# Tuning a helical minibinder against an SRPBCC protein

The target is an SRPBCC domain-containing protein from Actinomycetes.

Target sequence: MSLDVDGTHVTLCRDSARPSVRLQRRYPAPVAAVWRCLVEPDQVNAWWTPMTVELVPEPGAEMTFTWPGGDTEPGQVLAVDPPHLFVYTWGPDTLRWDLSAAGGETDLTLLTTVADPGHIAYSAAGWHAGLDLLGDHLAGRPVVPAGPEPAPAALVQRYRRLLDGEQG

Starting binder: IEEIIRNFREMLAKIFSNMVGHLEILIELMREALEEASEGEREEVVEVYREALEDAIDFHLGFIEFELELFIEKIREALQ

Predicted structure:
Amino acid sequence: MSLDVDGTHVTLCRDSARPSVRLQRRYPAPVAAVWRCLVEPDQVNAWWTPMTVELVPEPGAEMTFTWPGGDTEPGQVLAVDPPHLFVYTWGPDTLRWDLSAAGGETDLTLLTTVADPGHIAYSAAGWHAGLDLLGDHLAGRPVVPAGPEPAPAALVQRYRRLLDGEQG
Amino acid sequence: IEEIIRNFREMLAKIFSNMVGHLEILIELMREALEEASEGEREEVVEVYREALEDAIDFHLGFIEFELELFIEKIREALQ
């Protein structure tokens, strides 16, 4: 099912062997700037608040994801094709980032698997909110949600309703 | 059933830990922003971070409610 949710184009796939979420955004920034925000730790960590990551953008390199409560999860870089493709694992999930130039702007696609299909709505809402923070970072605005529109809890409910409509 | 209860307890502990960590990060960012702000900017900084703190709390509480729904569903299935 593909829908536009507050300027983010989203595809939810629950009924497969690998449940997944795909989110698509356009950013008014050159591909190189967006690429650095995905692969350079200081850049990534500037917008991934409240999480942090340790990464080296080379195939086979280990990644460590740290939650704000202190728990960690492992990951591994699977593919890097600068400035267009970055693929890695995060625990049981695989994330694929695709960037393409759009006349001085960037089209970004995130495809992530969601190991527990009961969490698809939260995964979609979490990444939707994260992509808003990336936009703030690229624009030089503070990466502090100034009350994202809609609120994070409302985003989850919106994605839950979309999933119920797909099944019903 | 005992495993379903244990898993729910563990998830709640993680959510509360992450909520506290998230709020502490926002509070530190607010403190830094207030130190950098001119006198005329300080009320706006306070309002921005008030909204961010409320949104973070709402998100984590929503996640707790969602996990409760899932927990109850798993319990009902196990009792069948």

Every structure and binding effect described here is computed rather than measured.

## 1. F59R

F59R, in the binder's second helix, is strongly disfavored by the calculation relative to the starting design, our first parent. Phe59 rests against the target's Tyr122, Pro152 and Val156, whereas the mutant cannot be placed reliably. Trading an aromatic ring for a flexible, charged side chain probably costs packing that nothing else in this mutant makes up for.

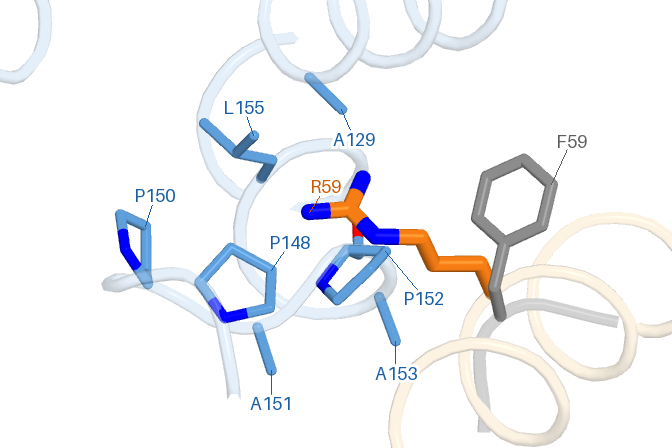
F59R overlaid on the parent's pose, with the old side chain gray, the new one orange, and target residues including Pro150 and Pro152 blue. Each close-up shows one of several predicted models, with close polar atoms joined by dashes; only those that persist from model to model count as bonds in the text.

## 2. G21L and E69Y

Together, G21L and E69Y come out far behind the parent. Gly21, in the first helix, grazes target Pro68, while Glu69, in the second, forms a salt bridge with target Arg160. No dependable binding mode remains. Leucine may crowd the target loop, and tyrosine lacks the charge for the bridge, but their effects cannot be separated.

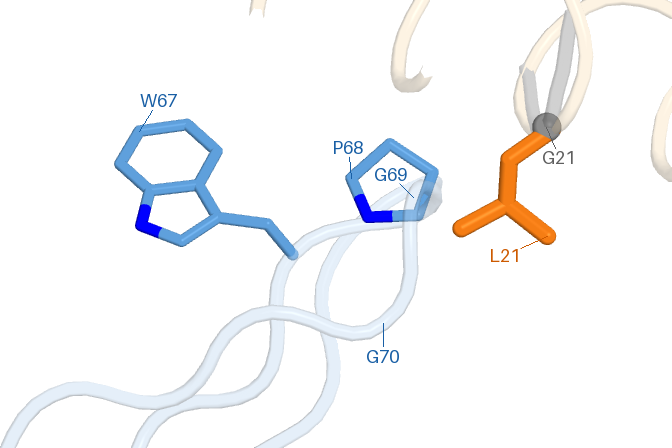
G21L overlaid on the parent's pose, beside target Trp67, Pro68 and Gly69.

## 3. D55F and F59V

The pair D55F and F59V is predicted to weaken binding sharply. Asp55, in the second helix, only brushes target Pro145 and Ala146, and the mutant's placement is uncertain. Valine is nonpolar but may be too short to replace the packing of Phe59, though either edit could be responsible.

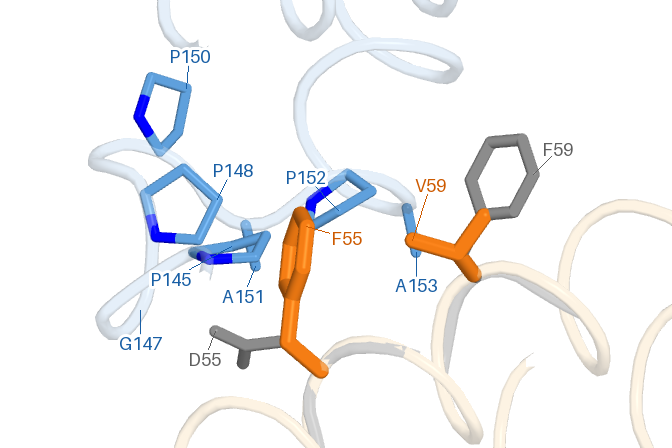
D55F and F59V overlaid on the parent's pose, near target Pro145, Pro150 and Pro152.

## 4. F63H

F63H is favored by the calculation, and this mutant becomes the parent. Histidine keeps a flat ring against target Tyr122, although the backbone hydrogen bonds from binder positions 62 and 63 to that tyrosine disappear, as does its contact with Phe59. Farther along the second helix, Phe66 gains packing with target Val156, and Glu67 and Leu70 with target His119. The smaller ring may let the helix settle differently.

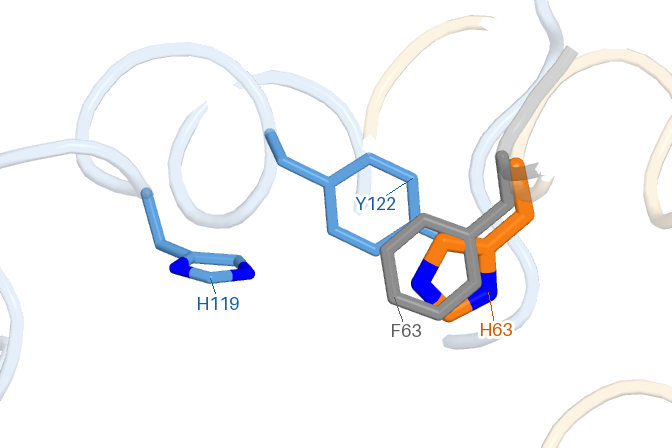
F63H beside target His119 and Tyr122.

## 5. F59R

Made in the His63 parent, F59R comes out far behind. Here Phe59 lies against target Pro150 and Pro152, whose rings make good partners for an aromatic face. With arginine as the only edit, no convincing complex emerges, perhaps because that packing is disturbed without compensation.

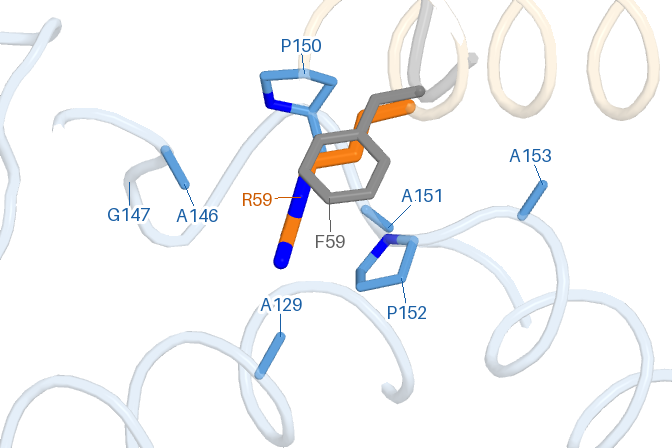
F59R overlaid on the His63 parent's pose, near target Pro150, Ala151 and Pro152.

## 6. G62I

G62I is predicted to weaken binding. Gly62, in the second helix, has no lasting target contact. Isoleucine reaches target Ala153, but binder Leu26 loses its hold on target Pro145. Added bulk may shift the binder, gaining one contact at the expense of another.

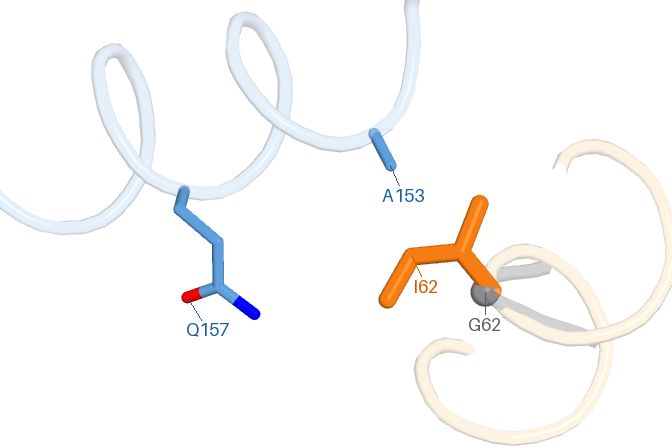
G62I with target Ala153 and Gln157.

## 7. K14T

With K14T, the mutant falls far behind in the prediction. Lys14, in the first helix, only skims target Asp71, yet the threonine version finds no reliable orientation. Lost charge attraction or threonine's poorer fit to helices could contribute; the light contact alone does not explain the drop.

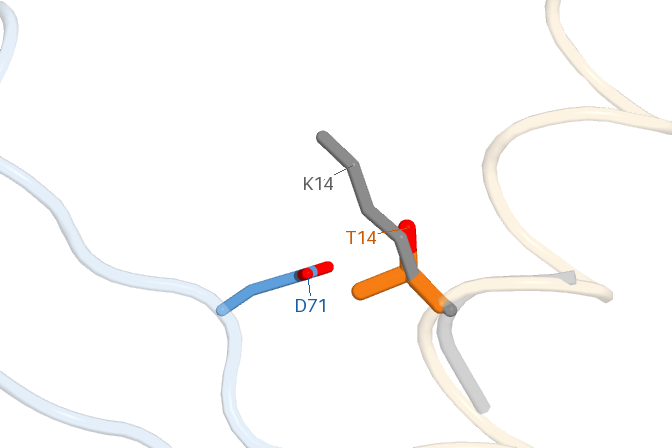
K14T overlaid on the parent's pose, near target Asp71.

## 8. F16L

F16L, in the first helix, is disfavored by the calculation. Neither side chain touches the target consistently, so the contacts offer no explanation. An effect on the binder's own packing is possible.

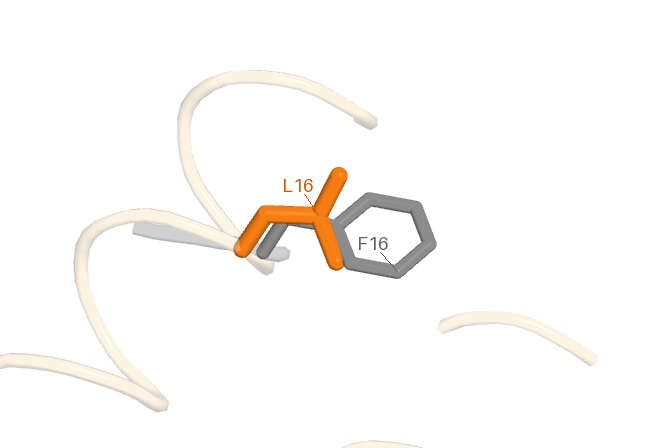
F16L, with no target residue close enough to draw.

## 9. H63I

H63I is predicted to weaken binding greatly. His63 leans on target Tyr122, while the isoleucine mutant has no well-defined bound position. A branched aliphatic side chain is probably a poor substitute for a flat ring here.

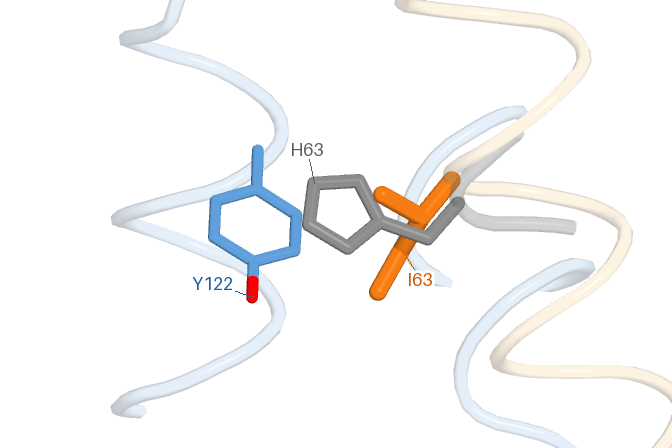
H63I next to target Tyr122.

## 10. L26I and L70F

Combining L26I and L70F leaves the mutant far behind in the prediction. Leu26, in the first helix, meets target Pro145, and Leu70, in the second, meets target Gly118 and His119. Both replacements stay hydrophobic, yet the modelled complex becomes unreliable, suggesting that shape matters at one or both sites.

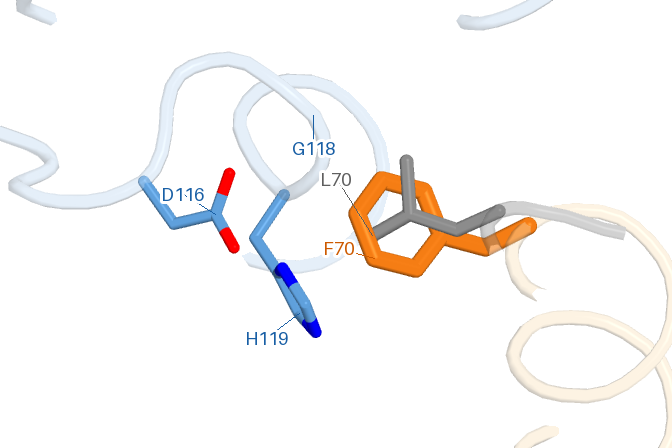
L70F near target Asp116, Gly118 and His119.

## 11. I25F

I25F is heavily disfavored by the calculation. From the first helix, Ile25 lightly touches target Pro50, Pro68 and Pro145. The mutant cannot be positioned with confidence, possibly because a rigid phenyl ring does not fit among these loops.

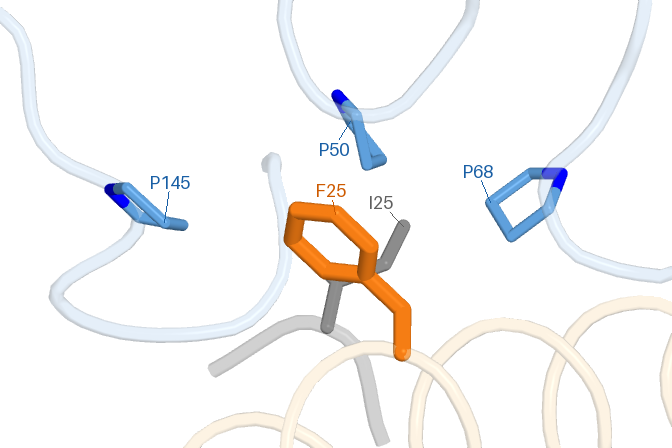
I25F among target Pro50, Pro68 and Pro145.

## 12. H63Q

H63Q comes out far behind the parent. Glutamine still lies against target Tyr122, so no lost contact accounts for the result. Since both glutamine and isoleucine fare poorly, and phenylalanine trails histidine, a compact, polar ring seems the best match among those tried.

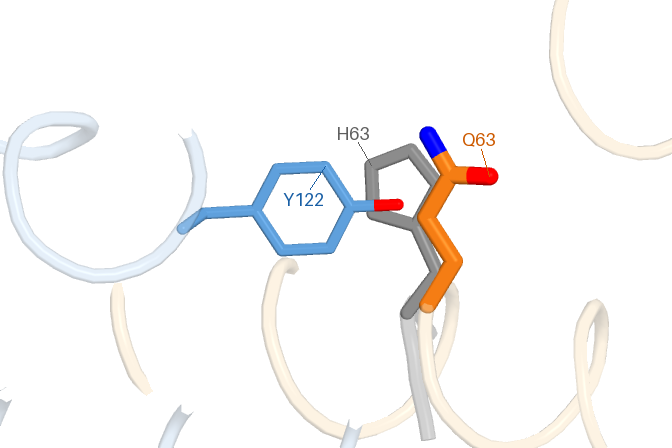
H63Q beside target Tyr122.

## 13. F59R and H63Q

F59R with H63Q is predicted to weaken binding severely. The binder gives up the rings that meet target Pro150, Pro152 and Tyr122, and no trustworthy arrangement results. Each edit is disfavored alone, and neither rescues the other.

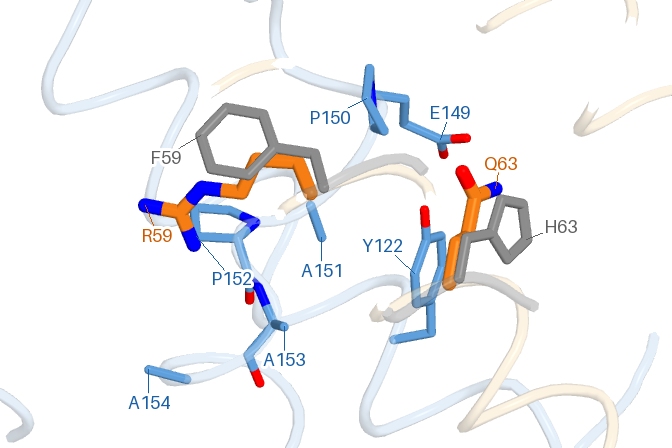
F59R and H63Q overlaid on the parent's pose, near target Tyr122, Pro150 and Pro152.

## 14. G21I and L53F

The mutant carrying G21I and L53F is strongly disfavored by the calculation. Gly21 sits just within reach of target Pro68 and Gly69, while Leu53, in the second helix, makes no persistent target contact. The mutant's binding mode is unresolved. Crowding at position 21 would fit both this result and mutant 2, but each includes a second edit.

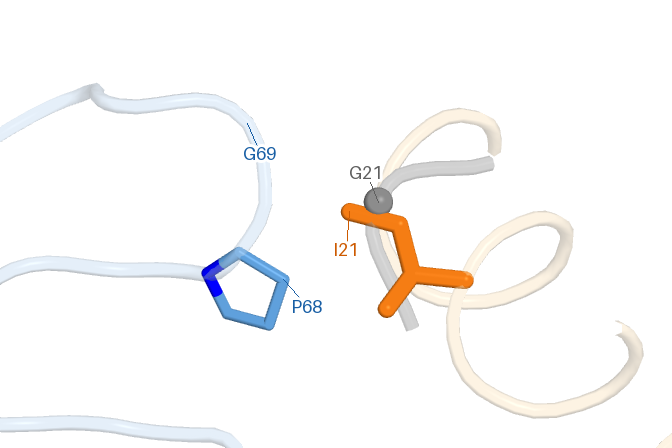
G21I beside target Pro68 and Gly69.

## 15. H22W

H22W lands far behind in the prediction. His22, in the first helix, nestles against target Pro50 and Pro68 and hydrogen-bonds to the backbone of target Pro145. Tryptophan keeps that bond and the Pro50 contact but exchanges Pro68 for Pro150. The larger ring may fit less well, though this modest exchange hardly explains so large a loss.

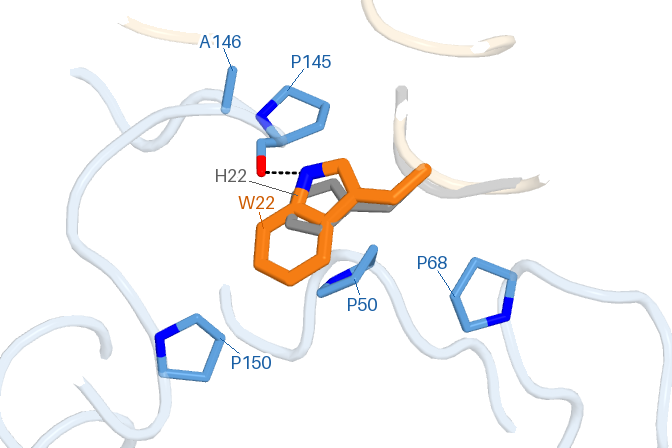
H22W among target Pro50, Pro68, Pro145 and Pro150.

## 16. A52I and K74A

A52I and K74A, both in the second helix, are together predicted to weaken binding considerably. Ala52 grazes target Val144, and Lys74 forms a salt bridge with target Asp116. Neither replacement maintains a target contact. Losing the charge pair is a plausible cause, although A52I may contribute.

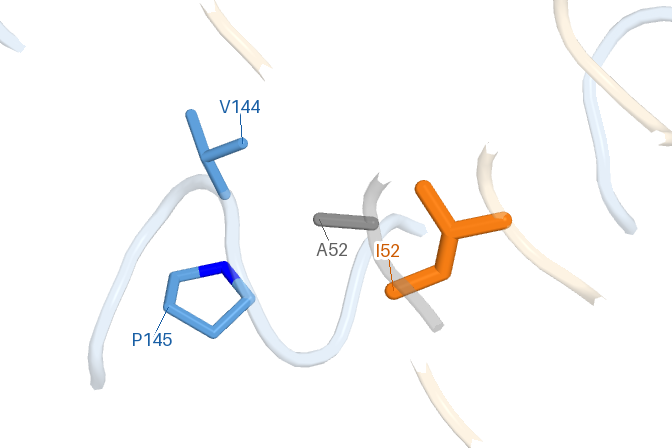
A52I near target Val144 and Pro145.

## 17. K74G

On its own, K74G comes out behind the parent. The salt bridge to target Asp116 disappears, with nothing in its place. This supports a role for the charge pair, although glycine may also loosen the helix.

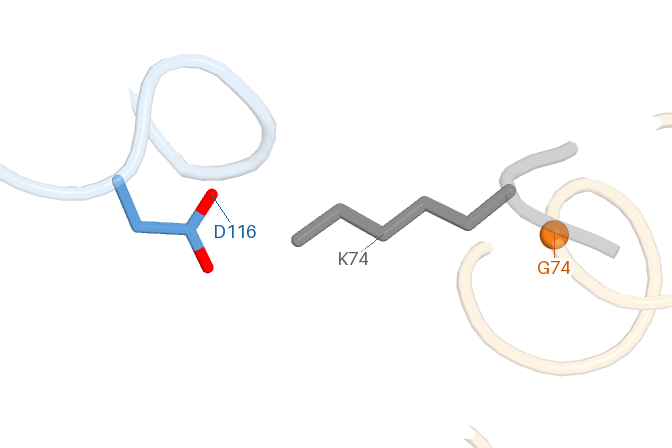
K74G near target Asp116.

## 18. S17R and F59R

S17R with F59R is predicted to strengthen binding greatly, and both edits are kept. In the first helix, Ser17's hydrogen bond to the backbone of target Gly69 gives way to a salt bridge from Arg17 to target Asp71. Arg59 retains the packing against target Pro150 and Pro152, adds Ala151, and hydrogen-bonds to the Pro150 backbone.

F59R alone is strongly disfavored in this same parent, so adding S17R reverses its outcome. The new bridge may steady the binder enough for Arg59 to lie along the proline-rich loop. Without S17R tested alone, we cannot tell whether Arg59 improves on phenylalanine here.

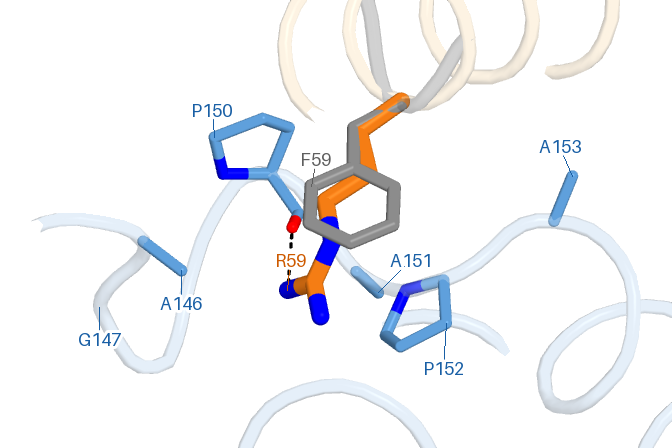
F59R alongside target Pro150, Ala151 and Pro152.

## What the predictions favor

The best design is mutant 18, which carries S17R, F59R and F63H and comes out far ahead of the start, with a confidently predicted interface.

Final binder: IEEIIRNFREMLAKIFRNMVGHLEILIELMREALEEASEGEREEVVEVYREALEDAIDRHLGHIEFELELFIEKIREALQ

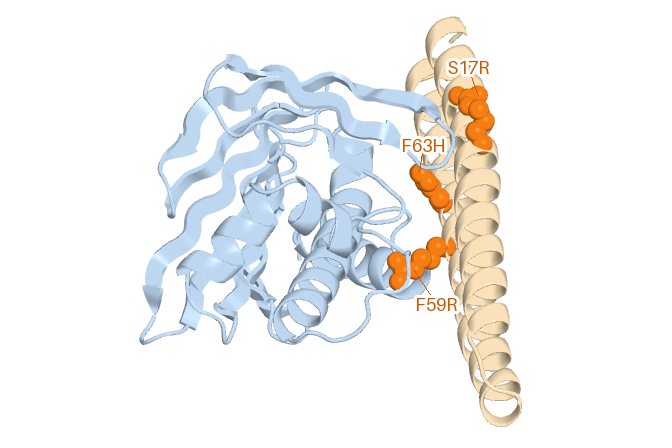
The final complex, with the target pale blue, the binder pale orange, and side chains that differ from the start as orange spheres.

Against the target's helices, the predictions favor a compact ring, His63, which in the final model both packs with and hydrogen-bonds to target Tyr122. The binder's Phe66 and Leu70 supply nonpolar packing nearby, and Glu67 hydrogen-bonds to target His119.

The target's loops are met by side chains that combine packing with hydrogen bonds to exposed backbone: the binder's Asn18, His22 and Arg59. Leu26 and Leu29 cover target Pro145, His60 meets target Pro150, and Lys14 rests on target Trp67. Complementary charges complete the modelled interface, pairing Arg17 with target Asp71, Glu69 with target Arg160, and Lys74 with target Asp116.

The calculations disfavor the bulkier replacements tried at binder positions 22, 25 and 62, and possibly 21. They also disfavor losing the ring at 16 or 63, or the lysine at 14 or 74. Arginine at 59 comes out ahead only alongside Arg17, so the two are best carried together.